The starting design is a 120-residue nanobody (VHH) that sits against helices of the flagellar protein FliS from Sphingorhabdus. All structures and binding effects described here are computed predictions, not experimental findings.

Target sequence: MLNPNYSRASAHYRTLALSSQIESADPHHLVALLYDELLLCINILTVQASKCDSLLLDPQAHRARSIIVALRAGLNFESGELAETLAGLYAALASELEDRLANPDPLRFAELRAGIESLAAAWKAIAER

Starting design: QVQLVESGGGMVQPGGSLRLSCAASGFLLWLSRISWVRRAPGKGPEWVSTIFLGPGTTDYADSVKGRFTISRDNAKNTLYLQMNSLKPEDTALYYCAKAKPFSPGEYEYWGQGTQVTVSS

The predicted pose of the binder on its target:
């Protein structure tokens, strides 16, 4: 039994409270919104990284994981070099996030945030076309 | 199947110019942080220049600022290094290197390099 991957990705977007922005059907615009939501999660986690021994169970960690799941589900609308590039980026993102959640350090979260900020900037440029 | 293939090296006299190319496949340059790194005879790797993903901010080693220009052509998925006012100390094997996206200072893929020789 096969589910439409766009249907699944759209459900994840709505679960992440992005419904007011669904007027855009452009998958690239939706990805840019997901990057912005991920950055909000990372900013909160960065503040908490100096206060906690572990962030593995933090509500913002769960939300960040859900956003990455949604980003990975969106890959079914991509092919060729874009899909390959994004698959590698999202695998690295997931791995680096989990490492930082298990061993919180504000500087290491700042490095992760800088990488995500660069991705968000790139996707905003595509969405505005 | 990430591949990086450098070209455009050669012999040139001091004060001359060369343009290096790096053809990338298996990934998109504009979603990547890509650098030129060089290795002179008997020396370790020396970072030369980086172009960042997205809008393409650039940065240069002090030794090449004002003489070298990094750029990319997203349609051709090709990175360039324009090298002007070349000096004998620029003699090296020049590599194109793809950085890990979330690990500053680490490179995950390298080309085979292209030789630049500056001598009279």

Numbering is sequential along each chain, with no antibody scheme. In the binder's CDR1, Gly26 and Leu28 make backbone hydrogen bonds to target Glu81 and Thr85, respectively, and Leu28 lies against target Glu81 and Leu82. Trp30 covers target Ala122 and Ile126, while Leu31 meets target Thr85 and Leu86. In CDR2, Leu53 rests on target Ser118 and Leu119. In CDR3, Pro101 touches target Leu89 and Ala92, Phe102 sits among target Ala92, Leu93, Leu112, Gly115 and Ile116, and Pro104 meets target Glu111. Each round mutates the best binder so far, called the parent sequence.

Round 1 changes Gly26 to Lys and Leu53 to Val, and predicted binding is worse than that of the parent sequence. The variant cannot be placed reliably. Lysine may constrain the backbone that bonds to target Glu81, or valine may fall short of target Ser118 and Leu119, but the effects cannot be separated.

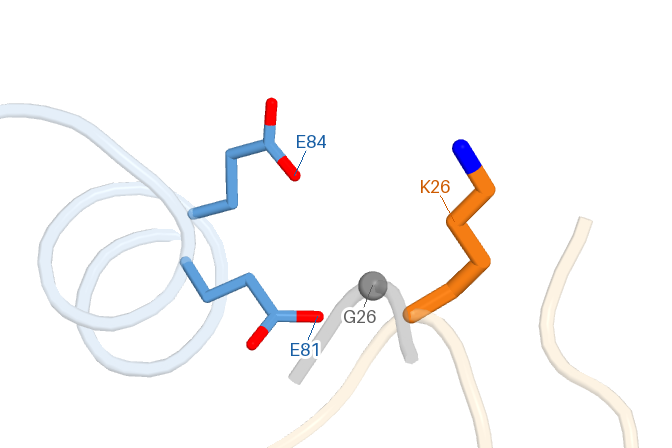
Gly26 to Lys near target Glu81 and Glu84, with the old side chain gray, the new one orange and target residues blue. Each close-up shows one of several predicted models, with close polar atoms joined by dashes; only those that persist from model to model count as bonds in the text.

Round 2 changes Phe102 to Leu, which the model suggests greatly hinders recognition of the target. No dependable pose emerges. Leucine is still hydrophobic, but probably cannot fill the space the ring occupies between target Leu93, Leu112 and Ile116.

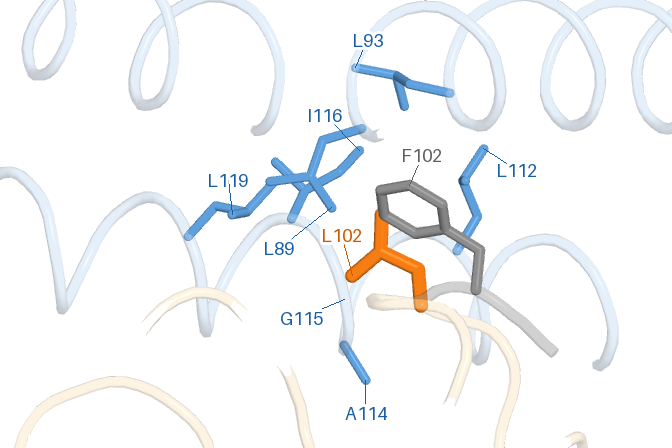
Phe102 to Leu, laid onto the earlier pose, among target Leu93, Leu112, Gly115 and Ile116.

In round 3, with Gly26 to Asn and Gly54 to Leu, binding is expected to decrease. In the parent sequence, Gly26 bonds to target Glu81 and Gly54 grazes target Ala122; the variant's placement is uncertain. Losing either glycine could restrict a loop's shape.

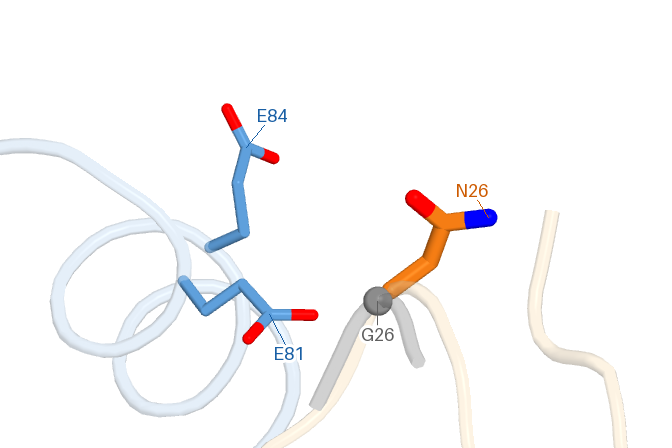
Gly26 to Asn beside target Glu81 and Glu84.

Round 4 examines Pro55 to Leu, and the result is a large loss in predicted binding. Proline only brushes target Ala121 and the variant has no trustworthy pose, so contacts do not explain the loss. The proline ring may help shape CDR2.

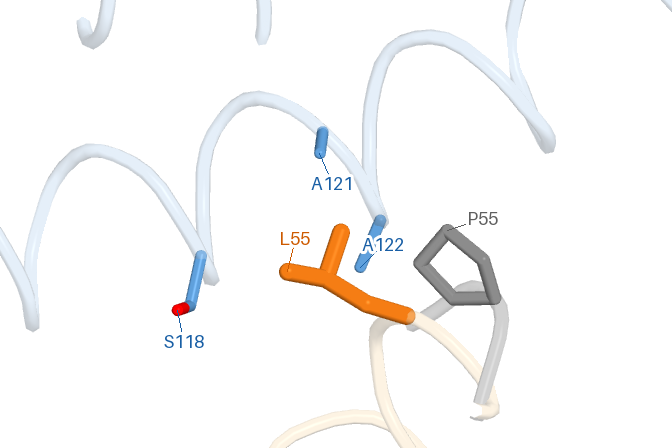
Pro55 to Leu, superimposed on the earlier pose, near target Ser118, Ala121 and Ala122.

If Pro101 to Leu and Ser103 to Lys are made together, as in round 5, the binder is predicted to bind far better. Leu101 keeps the contact with target Leu89 and trades target Ala92 for Gly115. Lys103 lies against target Glu96, which serine hardly reaches. Elsewhere, binder Phe102 gains a backbone hydrogen bond to target Arg100, and binder Leu53 exchanges target Leu119 for Ala122. Added nonpolar bulk and a positive charge beside an acid could both help, though neither is tested alone. Both mutations are carried forward.

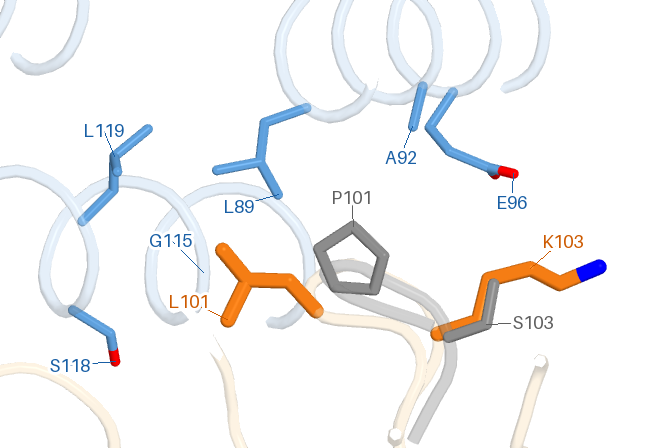
Pro101 to Leu and Ser103 to Lys, with target Leu89, Ala92, Glu96 and Gly115.

Round 6 makes Phe102 to Leu in the new parent sequence, and the computed outcome is a strongly destabilized complex. Here phenylalanine reaches target Glu96 and Arg100 as well as its hydrophobic site, while the leucine variant again cannot be placed with confidence. The new neighbors apparently do not compensate for the missing ring.

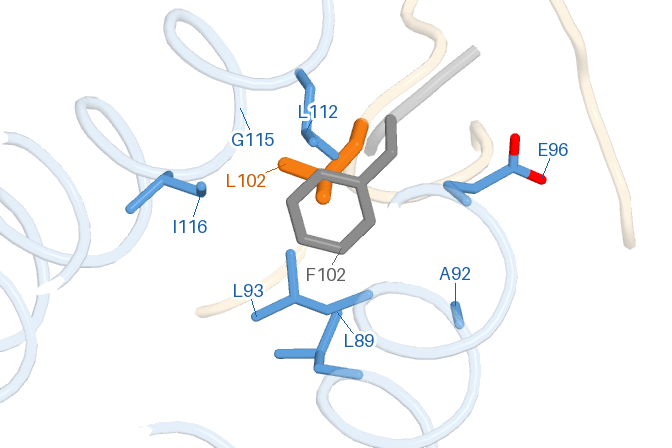
Phe102 to Leu, overlaid on the earlier pose, with target Leu93, Glu96, Leu112 and Ile116.

After Trp30 to Phe in round 7, modelled binding is better than that of the parent sequence. Phe30 retains target Ala122 and Ile126 and adds target Ala125 and Arg129. Binder Leu31 now also reaches target Ala122 and Ile126, suggesting that the smaller ring lets both side chains settle against the helix. The mutation is kept.

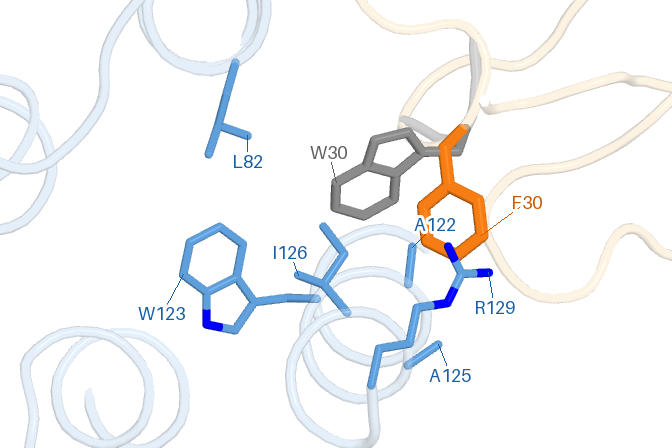
Trp30 to Phe near target Ala122, Ala125, Ile126 and Arg129.

Round 8 changes Phe102 to Asn, and the model points to severely impaired recognition. The ring's contacts around target Leu93, Leu112 and Ile116 give way to an uncertain pose. A small polar amide seems poorly suited to this site, and the leucine results suggest that size and shape matter as well as polarity.

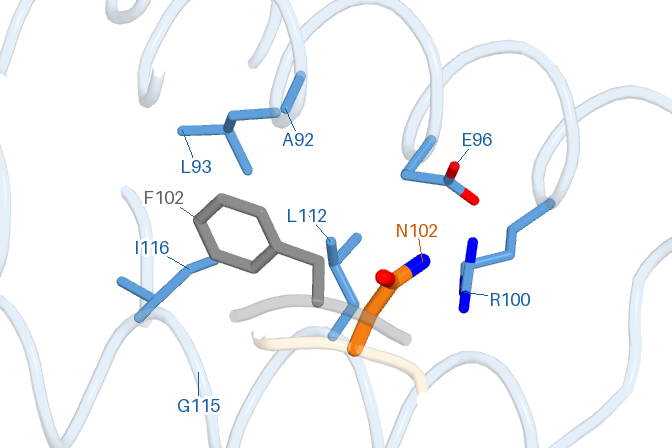
Phe102 to Asn, laid onto the earlier pose, with target Leu93, Arg100, Leu112 and Ile116.

With Lys103 to Glu in round 9, binding is expected to fall sharply. Where lysine rests against target Glu96, glutamate brings a second negative charge close by. Repulsion is the likely cause.

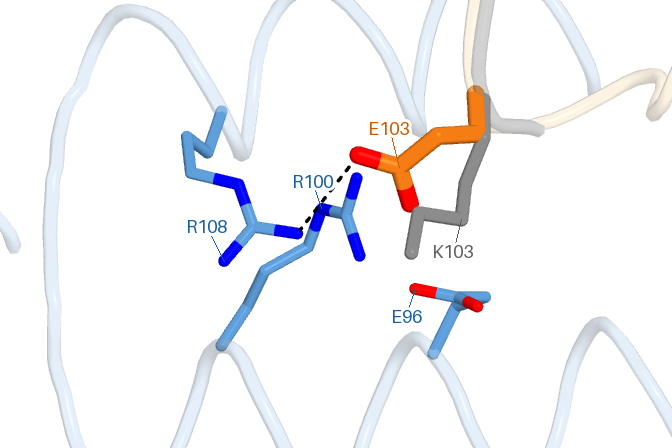
Lys103 to Glu near target Glu96, Arg100 and Arg108.

Round 10 tests Pro104 to Arg, and predicted binding comes out roughly level with the parent sequence. Arginine keeps the contact with target Glu111 and adds a backbone hydrogen bond to it. That bond may be offset by the loss of proline's rigidity. Pro104 stays.

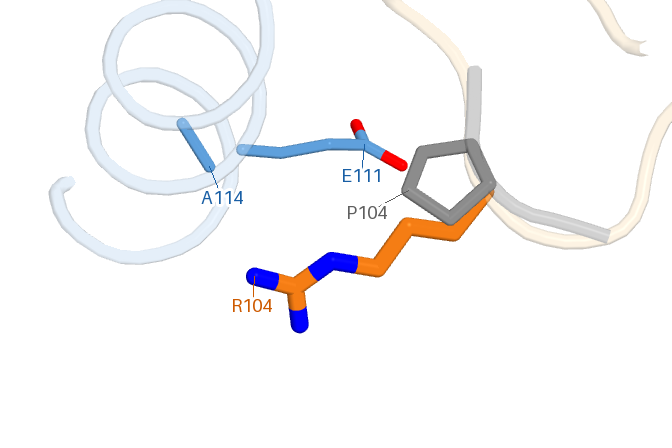
Pro104 to Arg beside target Glu111 and Ala114.

If Phe27 to Lys and Phe30 to Val are made, as in round 11, the binder is predicted to bind far worse. Phe27 only skims target Glu81 and Thr85, whereas Lys27 rests on Glu81 and forms a salt bridge with target Glu84. Val30 leaves the patch around target Ala122 and Ile126 for target Glu81 and Leu82, and the pose shifts. Binder Phe52 gains target Ser118 and Ala122, and binder Pro55 also reaches that alanine. However, binder Gly26 loses its hydrogen bond and binder Leu28 loses its packing on target Glu81 and Leu82. The new contacts seem not to repay the displacement of CDR1, though neither mutation can be blamed alone.

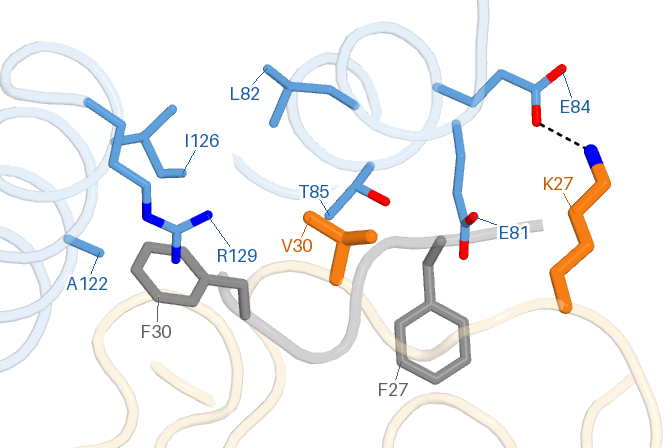
Phe27 to Lys and Phe30 to Val, with target Glu81, Leu82, Glu84, Ala122 and Ile126.

Round 12 changes Leu53 to Phe, which greatly destabilizes the modelled complex. Either side chain touches target Ser118 and Ala122. Binder Lys103 gains a salt bridge with target Glu96, while binder Leu31 loses target Ala122. The ring may crowd this spot, but the contacts hardly account for so large a loss.

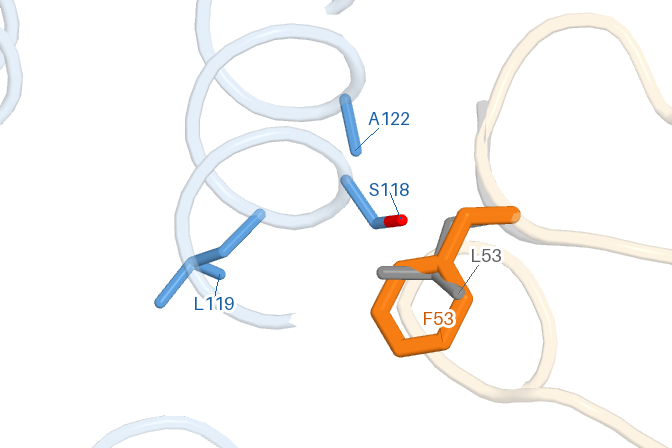
Leu53 to Phe beside target Ser118, Leu119 and Ala122.

After Gly26 to Ile in round 13, predicted binding is far worse than that of the parent sequence. The binder adopts a different pose, in which Ile26 lacks the bond to target Glu81 and makes no lasting contact. This turn may need glycine's backbone freedom, which would also fit the paired mutations of rounds 1 and 3.

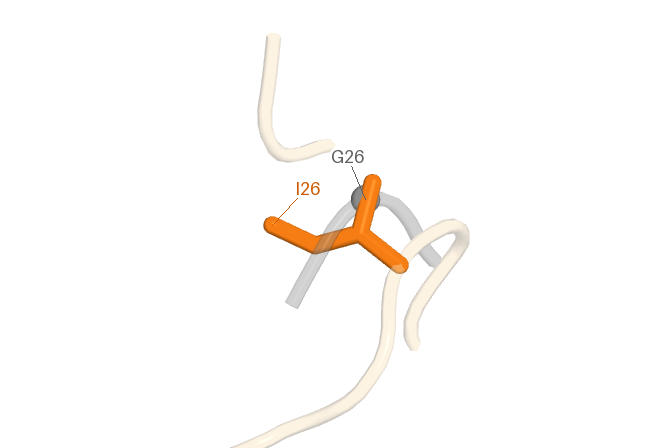
Gly26 to Ile, with the old binder laid onto the new pose and no target residue near enough to draw.

Round 14 changes Ser32 to Leu, which the model suggests hinders recognition. Leucine sits against target Thr85, which serine only grazes, so the contacts do not explain the decline. A small polar residue may suit the loop better.

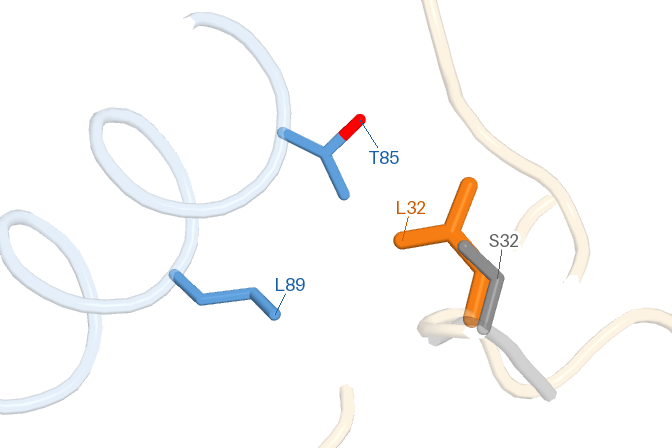
Ser32 to Leu near target Thr85 and Leu89.

With Phe52 to Asp in round 15, binding is expected to increase. Phenylalanine has no persistent contact with the target, whereas aspartate forms a hydrogen bond with target Ser118. The gain plausibly comes from replacing an unengaged ring with a short acceptor suited to a serine hydroxyl. The mutation is kept.

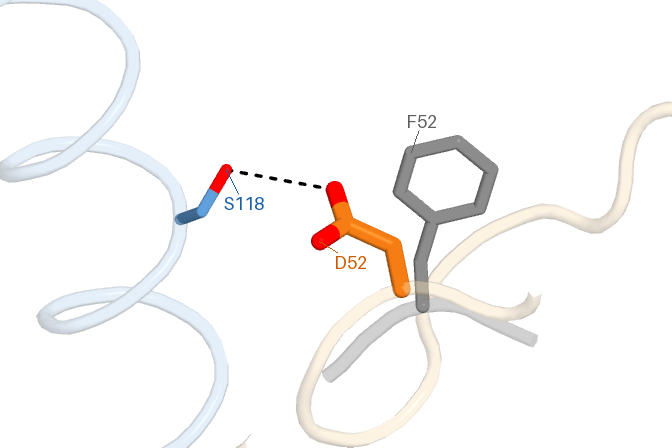
Phe52 to Asp beside target Ser118.

The best design overall carries Trp30 to Phe, Phe52 to Asp, Pro101 to Leu and Ser103 to Lys. It is predicted to bind far better than the starting design, and its interface is modelled with confidence.

Final design: QVQLVESGGGMVQPGGSLRLSCAASGFLLFLSRISWVRRAPGKGPEWVSTIDLGPGTTDYADSVKGRFTISRDNAKNTLYLQMNSLKPEDTALYYCAKAKLFKPGEYEYWGQGTQVTVSS

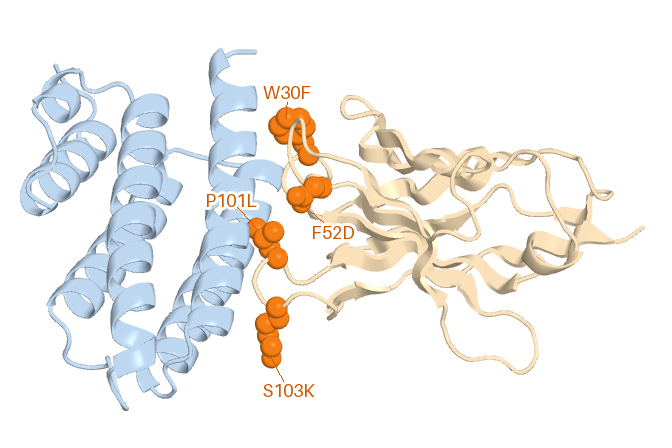
The whole final complex, with the target pale blue, the binder pale orange and side chains that differ from the start as orange spheres.

Against this target, the predictions favor closely fitted hydrophobic side chains supported by well-placed polar ones. In CDR3, they favor Phe102 in the site around target Leu93, Leu112 and Ile116, flanked by Leu101 on target Leu89 and Gly115 and by positive Lys103 at target Glu96, two residues introduced only as a pair. Binder position 104 accepts proline or arginine. In CDR1, they favor Gly26 at target Glu81, Leu28 and Leu31 along the neighboring helix surface, and phenylalanine over tryptophan at position 30, against target Ala122, Ala125 and Ile126. In CDR2, they favor Asp52 bonding to target Ser118, aliphatic Leu53 on target Ser118, Leu119 and Ala122, and Pro55, which now touches target Ala125.

On the binder, the predictions disfavor replacing Gly26 or Pro55, removing the ring at 102, placing an acid at 103, and adding bulk at 32 or 53. They also caution against judging a variant by one added contact, since even a new salt bridge can accompany much weaker predicted binding.